# A nanobody against thioredoxin

Target, thioredoxin from Pezizomycotina: MASSGVHNLQAHNSKADFDSARAETGTLMVVDFFATWCGPCKAIAPQVVKMSSTYPSARFYKIDVDEVPEVAQELSIRAMPTFVLFKDGQEVATVVGANPTALEAAIKQHV

Starting nanobody, numbered sequentially rather than by an antibody scheme: QVQLVESGGGLVQAGGSLRLSCAASGFSVSTRTHAWYRQAPGKEREWVAAILTGNGNTRYADSVKGRFTISRDNAKNTVYLQMNSLKPEDTAVYYCNVIVAISSSKIDYYWGQGTQVTVSA

This is the structural model for those sequences.
Amino acid sequence: MASSGVHNLQAHNSKADFDSARAETGTLMVVDFFATWCGPCKAIAPQVVKMSSTYPSARFYKIDVDEVPEVAQELSIRAMPTFVLFKDGQEVATVVGANPTALEAAIKQHV
Amino acid sequence: QVQLVESGGGLVQAGGSLRLSCAASGFSVSTRTHAWYRQAPGKEREWVAAILTGNGNTRYADSVKGRFTISRDNAKNTVYLQMNSLKPEDTAVYYCNVIVAISSSKIDYYWGQGTQVTVSA
């Protein structure tokens, strides 16, 4: 399934792209911090794709902590997956671990 | 035990060059993502450059692109930051950093003690 709702920020100016995405106003930004070797990250990924379709007004991104270490470090990511939600440049929620129920609740609350 | 020790800082005139070293122990530099950060007086620590695990791709903050180069020497287990065309705004304490997987779903960050770079006008 192609997911137009999940955007990978590991491209070449990822810190700059992350900062630009975070600064956008009016919509919820959902960021999935993951690693390719992280089993729980792989397990929740299909549900995150489904949520991107269910909440099309939210912007969904993922960041590989090994490829974009500067963003992971800035947000002090220590467990994966970790979902950080932003609205109007402000961190509004964090969901640690592969907990799709908690993630969807956080999205509903802030979308 | 993971340890990182920076060296190579000092006083240099604008336009000059310095090479910082980050000697690693307790792991191989070829297997991890390493980064350099800097912190100027009164400012938050900012990311400068990274060299990624695996293929060794490099990434740079916009403020240093074209002037700074991160590299590693696997034989010496050392990561370097070559700083050319230095400007007074590059004055900061420079820290090296490594991300370490501590389990299948967790990471931690290790830092060196920092090395001072001062660029005079």

Every structure and binding outcome here was computed, and none was measured.

## CDR2 and the CDR3 strand

The first variant changed binder alanine 50 to glycine and leucine 52 to isoleucine, which seemed to diminish predicted affinity. Ile52 lay against target Glu67 just as leucine had, while Gly50 lost alanine's faint contact with target Pro69. Removing that methyl group, or loosening the backbone with glycine, may have been the cost. The starting design remained the parent.

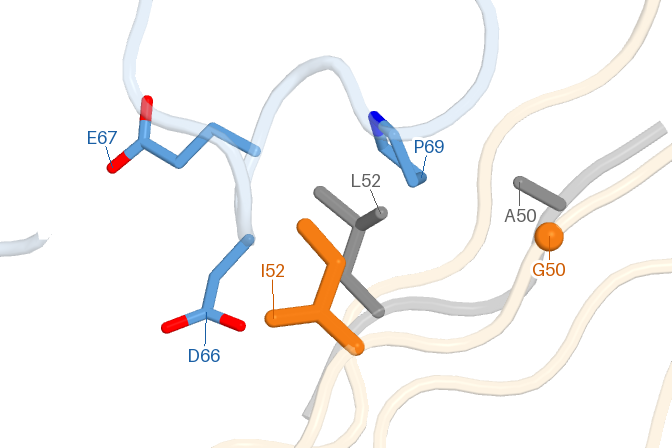
Leucine 52 to isoleucine and alanine 50 to glycine near target Asp66, Glu67 and Pro69, with old side chains gray, new ones orange and target residues blue. Here and below, any dashes link polar atoms that lie close in one sampled model; a bond that most other predictions lack is treated as absent in the text.

In silico, changing lysine 106 to valine, isoleucine 107 to lysine and tyrosine 109 to histidine sharply lowered affinity. No reliable complex emerged, and the changes were dropped. In the parent, Ile107 nestled among target Trp37, Val65, Ile77, Arg78 and Met80, and its backbone hydrogen-bonded to that of Arg78. Placing a charge in this largely hydrophobic pocket was the likeliest problem.

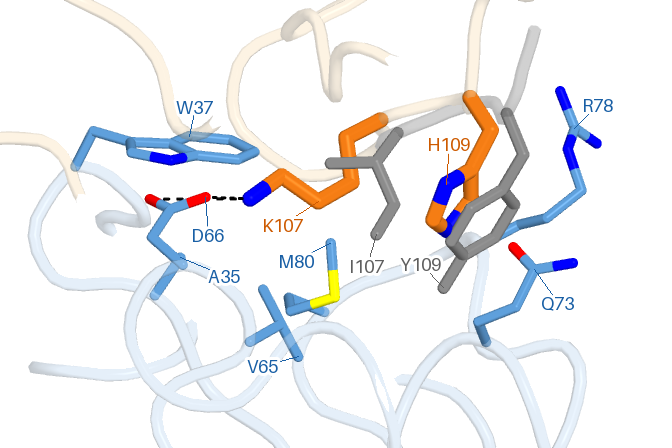
Isoleucine 107 to lysine and tyrosine 109 to histidine, with target Trp37, Val65, Gln73, Arg78 and Met80.

Next came serine 105 to threonine, lysine 106 to glutamate and tyrosine 109 to phenylalanine, together predicted to stabilize binding. Thr105 kept serine's contact with target Pro40 and its backbone bond to target Met80. Glu106 only grazed the surface, though its charge may have suited nearby target Arg78 better than lysine's. Phe109 gave up hydrogen bonds to the backbone of target Ala72 and Ile77 but rested on Ala72, Gln73 and Arg78, suggesting that the ring mattered more than the hydroxyl. Binder Ile99 also shifted from target Pro69 to Val65. This variant became the parent.

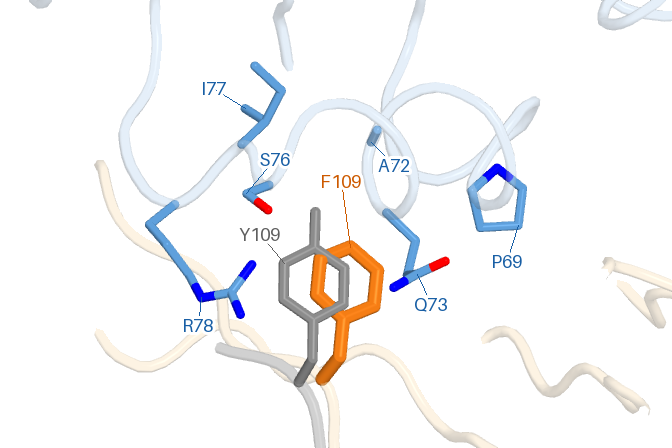
Tyrosine 109 to phenylalanine beside target Ala72, Gln73, Ile77 and Arg78.

## Contacts across the three loops

Changing threonine 33 to arginine, leucine 52 to tyrosine and threonine 105 to phenylalanine seemed to diminish predicted affinity severely. The variant could not be placed confidently on the target and was discarded. Thr33 had hydrogen-bonded to the backbone of target Asp66 and touched Pro69, while Thr105 lay where the two backbones met. Larger side chains may have crowded either spot.

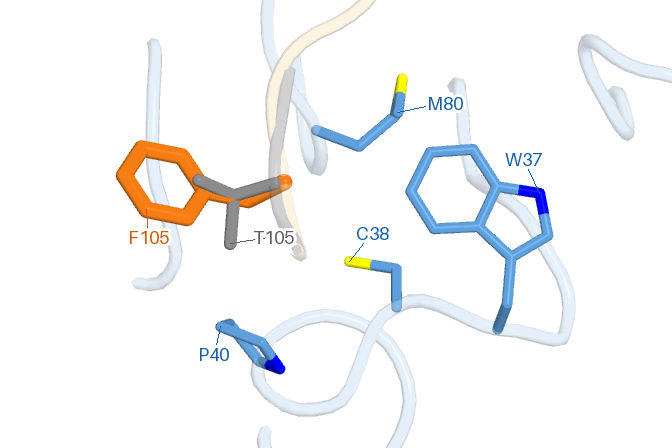
Threonine 105 to phenylalanine near target Trp37, Cys38, Pro40 and Met80.

In the model, arginine 59 to glutamine, threonine 105 to leucine and glutamate 106 to aspartate greatly lowered affinity. The binding mode became uncertain, and the parent stood. Arg59 had formed a salt bridge with target Glu70 and a hydrogen bond to the backbone of target Glu67. Neutral glutamine could not supply that charge, although bulk at position 105 may also have contributed.

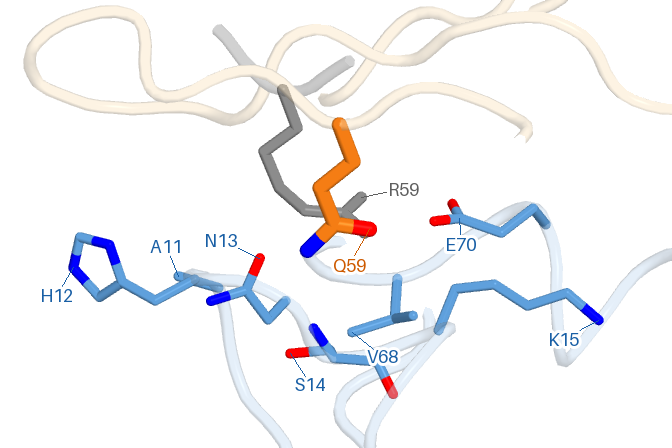
Arginine 59 to glutamine near target Lys15, Val68 and Glu70.

For isoleucine 99 to phenylalanine, isoleucine 107 to methionine and phenylalanine 109 to tyrosine, the computed verdict was strongly destabilizing. Phe99 reached target Asp66 as well as Val65, but Met107 lost target Trp37. Tyr109 regained a hydrogen bond to the backbone of target Ile77 while leaving Ala72. A poorer fit around the hydrophobic pocket was plausible, though these modest shifts did not fully explain so large a drop. None of the changes was kept.

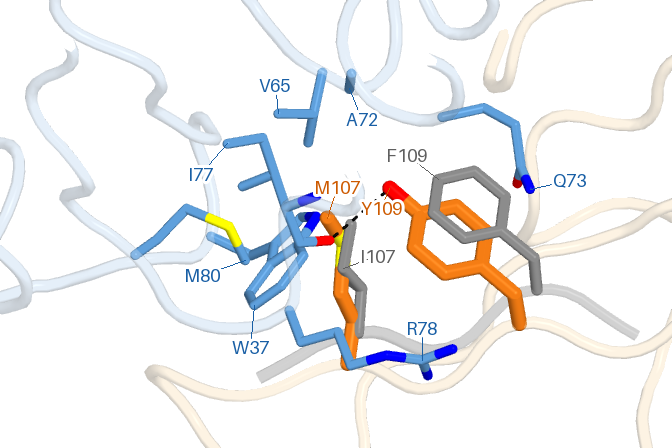
Isoleucine 107 to methionine and phenylalanine 109 to tyrosine, with target Trp37, Val65, Ala72, Ile77 and Met80.

Changing arginine 59 to lysine, serine 104 to alanine and isoleucine 107 to valine seemed to leave predicted affinity intact. Lys59 reproduced arginine's salt bridge and hydrogen bond, and Ala104 stayed peripheral. Val107 no longer reached target Val65 or Ile77 but held Trp37, Arg78 and Met80, along with the backbone bond. The pocket apparently accepted a smaller side chain that still branched close to the backbone. With no gain, the parent was retained.

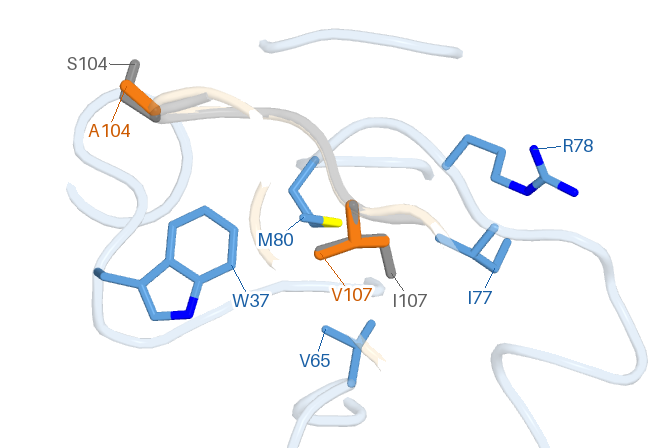
Isoleucine 107 to valine and serine 104 to alanine, with target Trp37, Val65, Ile77, Arg78 and Met80.

In silico, arginine 59 to tyrosine, serine 103 to aspartate and phenylalanine 109 to leucine cut affinity steeply. No dependable pose was found, and the variant was set aside. Ser103 had merely brushed target Trp37, so suspicion fell more on losing the positive charge facing target Glu70 and the ring lying over target Ala72 and Gln73.

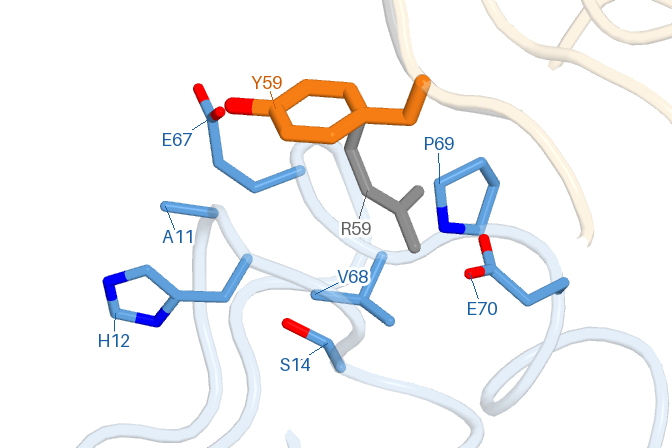
Arginine 59 to tyrosine, laid onto the parent's pose, near target Glu67, Val68, Pro69 and Glu70.

The next variant changed leucine 52 to tyrosine, threonine 105 to serine and isoleucine 107 to leucine, and was predicted to be highly destabilizing. It too lacked a trustworthy pose and was dropped. Serine had served at position 105 in the starting design, which pointed toward the other changes. Tyrosine may have fitted poorly against target Glu67, or leucine, which branches farther out than isoleucine, may have mismatched the pocket.

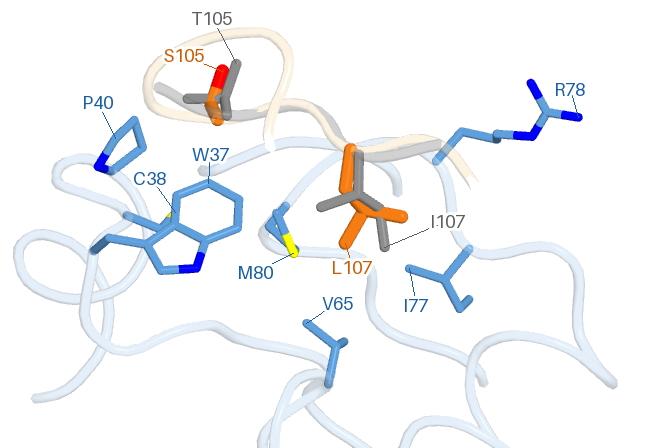
Isoleucine 107 to leucine and threonine 105 to serine, with target Trp37, Pro40, Val65, Arg78 and Met80.

## The acidic patch and neighboring CDR3 contacts

Changing serine 28 to threonine, valine 29 to alanine and asparagine 57 to lysine seemed to enhance predicted affinity. None of the old residues had held a lasting contact, and positions 28 and 29 still made none. Lys57, however, formed a salt bridge with target Glu67. The unchanged binder Arg32 also settled against target Trp37 and paired with Asp66, while Ile99 lost target Val65. The gain may have come from either new bridge, with the CDR1 changes perhaps repositioning Arg32. All three changes were carried forward.

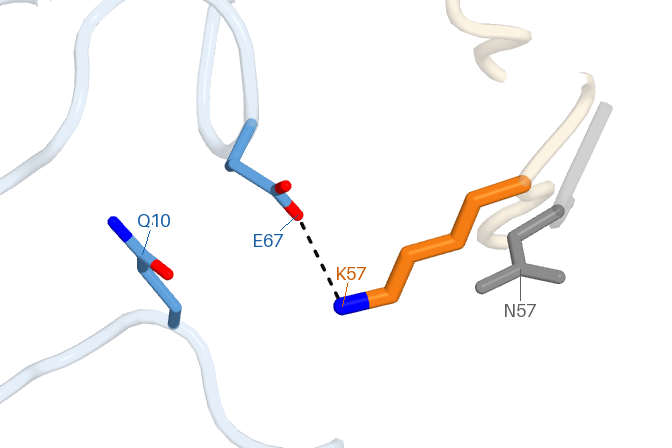
Asparagine 57 to lysine with target Gln10 and Glu67.

In the model, isoleucine 99 to leucine and aspartate 108 to glutamate raised affinity. Leu99 spanned target Val65 and Pro69, where isoleucine had reached only Pro69. Glu108 lost aspartate's salt bridge to target Arg78, and binder Phe109 also slipped off that arginine. Better hydrophobic packing by leucine was therefore the more natural explanation. This variant became the parent.

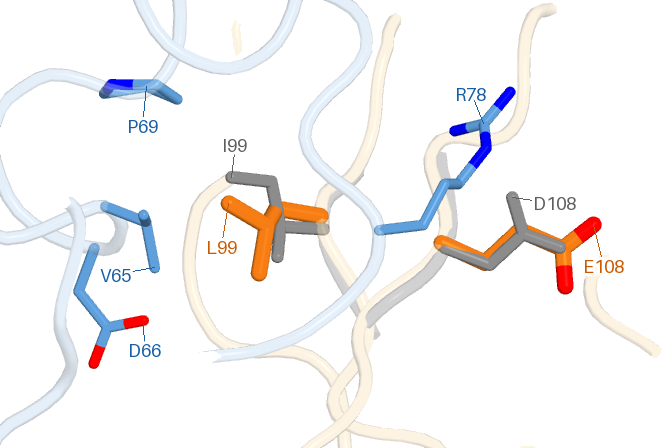
Isoleucine 99 to leucine and aspartate 108 to glutamate, with target Val65, Asp66, Pro69 and Arg78.

For arginine 32 to lysine, serine 103 to arginine and phenylalanine 109 to isoleucine, the prediction was a large loss of binding. Lys32 still touched target Trp37 and Asp66 but formed no salt bridge, so charge alone apparently could not replace arginine's reach and forked tip. Ile109 kept target Gln73 but lost Ala72, binder Leu99 lost target Pro69, and Arg103 hardly engaged. The parent was kept.

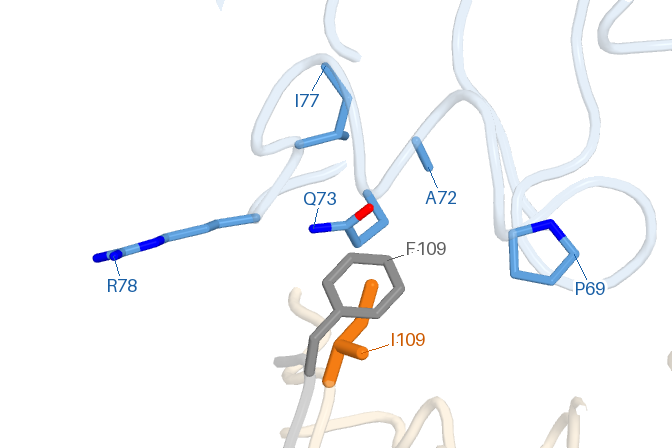
Phenylalanine 109 to isoleucine beside target Pro69, Ala72, Gln73 and Arg78.

Changing alanine 29 to serine, threonine 33 to valine and lysine 57 to serine seemed to preserve predicted affinity. Ser29 stayed clear of the target. Val33, similar in shape to threonine, traded the hydrogen bond to target Asp66 for packing and kept Pro69. Ser57 gave up the bridge to target Glu67, which binder Leu52 also left. That bridge thus looked dispensable, hinting that Arg32 had mattered more in the earlier gain. The parent did not change.

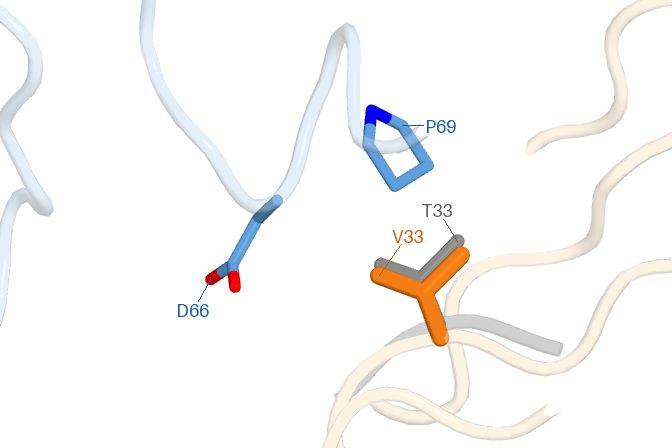
Threonine 33 to valine beside target Asp66 and Pro69.

In silico, arginine 32 to tyrosine and glutamate 108 to methionine lowered affinity considerably. Met108 skimmed target Arg78 much as glutamate had, whereas Tyr32 lost both the packing on target Trp37 and the bridge to Asp66. This implicated position 32, although removing a negative charge near Arg78 could have added to the cost. Neither change was adopted.

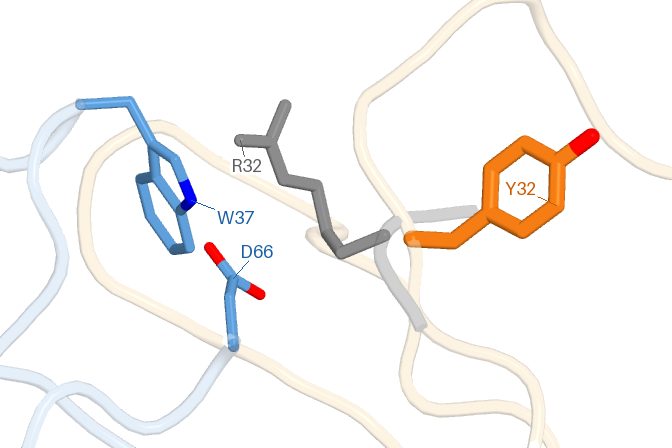
Arginine 32 to tyrosine near target Trp37 and Asp66.

Leucine 52 to isoleucine, serine 104 to glycine and glutamate 108 to aspartate were together computed to be neutral for binding. Ile52 touched target Asp66 as well as Glu67, Gly104 remained marginal, and Asp108 restored the bridge to target Arg78. That bridge appeared to add little, perhaps because water competes well for exposed charges. The tolerance of Ile52 also made Gly50 the likelier liability in the first variant. The parent stayed.

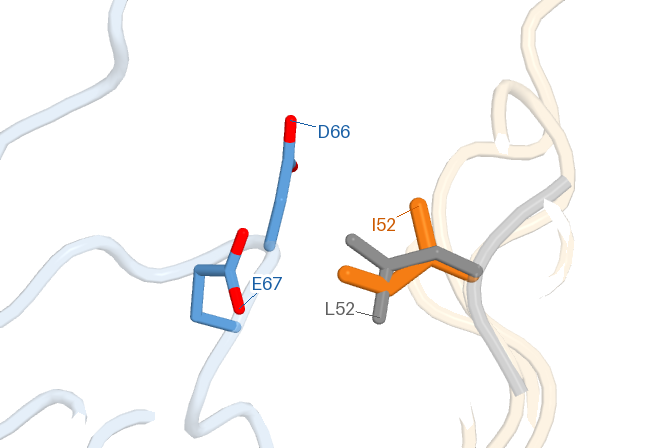
Leucine 52 to isoleucine beside target Asp66 and Glu67.

Changing arginine 32 to glutamine, glutamate 106 to lysine and phenylalanine 109 to alanine seemed to diminish predicted affinity drastically. Gln32 disengaged, and Ala109 was too short to cover target Ala72 and Gln73. Binder Leu99 also lost target Val65. New contacts from Lys106 to target Ala79 and from binder Tyr37 to target Gln73 apparently could not compensate, and the variant was discarded.

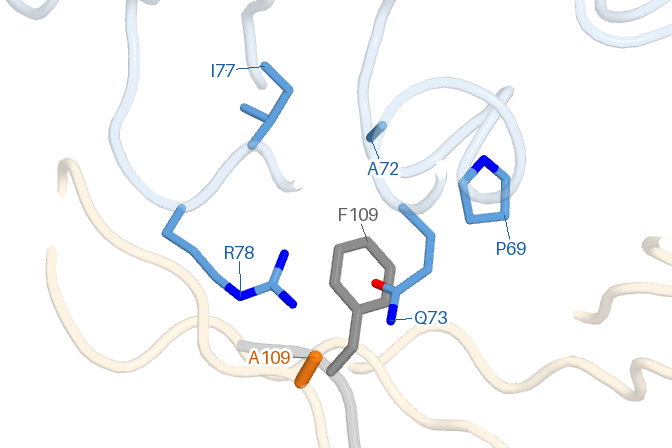
Phenylalanine 109 to alanine near target Pro69, Ala72, Gln73 and Arg78.

In the model, arginine 32 to valine, alanine 50 to valine and lysine 57 to glutamine reduced affinity. Val32 and Gln57 fell out of contact, removing the bridges to target Asp66 and Glu67. Val50 pressed against target Pro69, and binder Tyr37 moved from target Glu70 to Gln73. The added packing may explain why this loss was milder than in other variants lacking Arg32. The parent was retained.

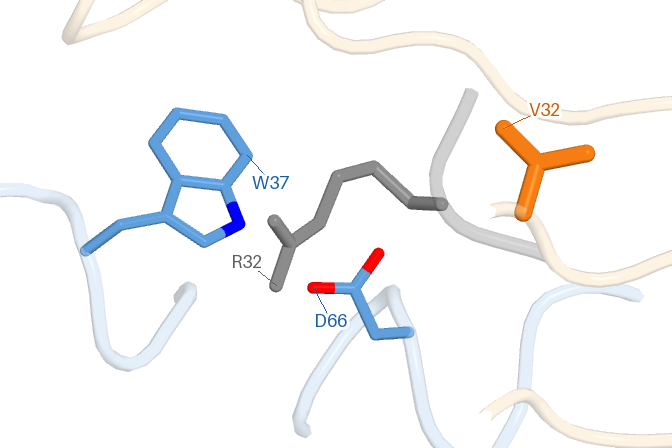
Arginine 32 to valine near target Trp37 and Asp66.

For threonine 33 to valine, leucine 52 to arginine and glutamate 108 to aspartate, the computed verdict was neutral. Val33 again lay against target Asp66 and Pro69, Arg52 bridged to target Asp66 and Glu67, and Asp108 paired with target Arg78. Binder Arg32 and Lys57 already served those two acidic residues, so another positive charge may have been redundant. The changes were not kept.

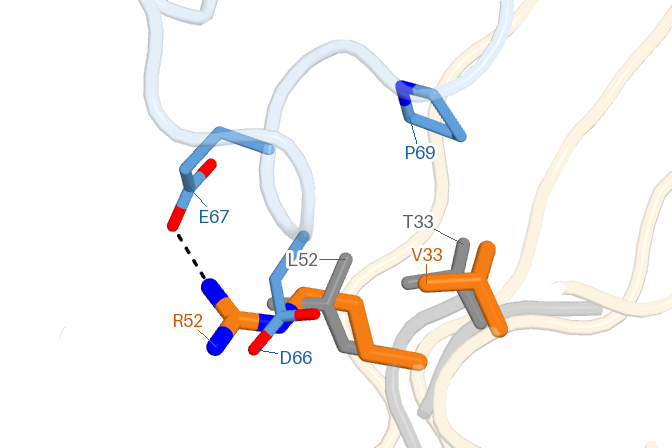
Leucine 52 to arginine and threonine 33 to valine, with target Asp66, Glu67 and Pro69.

## What this thioredoxin surface favors

The best design was the variant that introduced Leu99 and Glu108, and it also carried Thr28, Ala29, Lys57, Thr105, Glu106 and Phe109. Its interface was modelled with confidence, and it was predicted to bind far better than the starting nanobody.

Final sequence: QVQLVESGGGLVQAGGSLRLSCAASGFTASTRTHAWYRQAPGKEREWVAAILTGNGKTRYADSVKGRFTISRDNAKNTVYLQMNSLKPEDTAVYYCNVLVAISSTEIEFYWGQGTQVTVSA

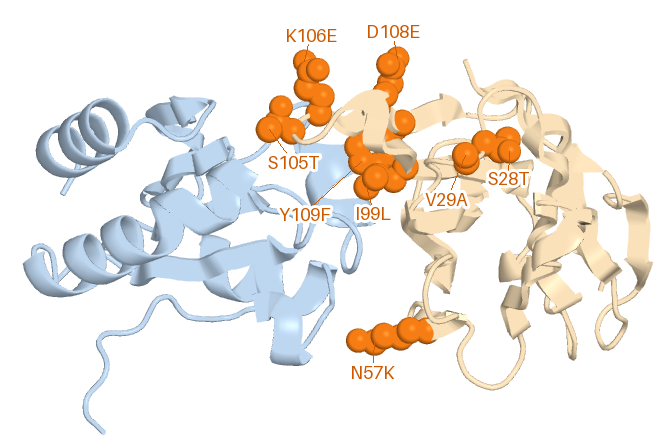
The final complex, with the target pale blue, the binder pale orange and side chains that differ from the start as orange spheres.

Because changes came in groups, preferences at single positions remained inferences. The predictions favored a CDR3 whose backbone paired with target Arg78 and Met80, with a small residue at binder position 105 and isoleucine or valine at 107 in the pocket beside target Trp37. They also favored Leu99 across target Val65 and Pro69, and Phe109 over target Ala72 and Gln73.

At the acidic patch, the predictions favored binder Arg32 against target Trp37 and Asp66, and arginine or lysine at 59 facing target Glu70. Position 33 accepted threonine or valine, while salt bridges from binder positions 52, 57 and 108 appeared optional.

The changes to avoid were those seen only in variants predicted to bind more weakly: replacing Arg32, removing the charge at 59, adding bulk at 105, putting lysine, methionine or leucine at 107, placing tyrosine at 52, or giving up the benzene ring at 109.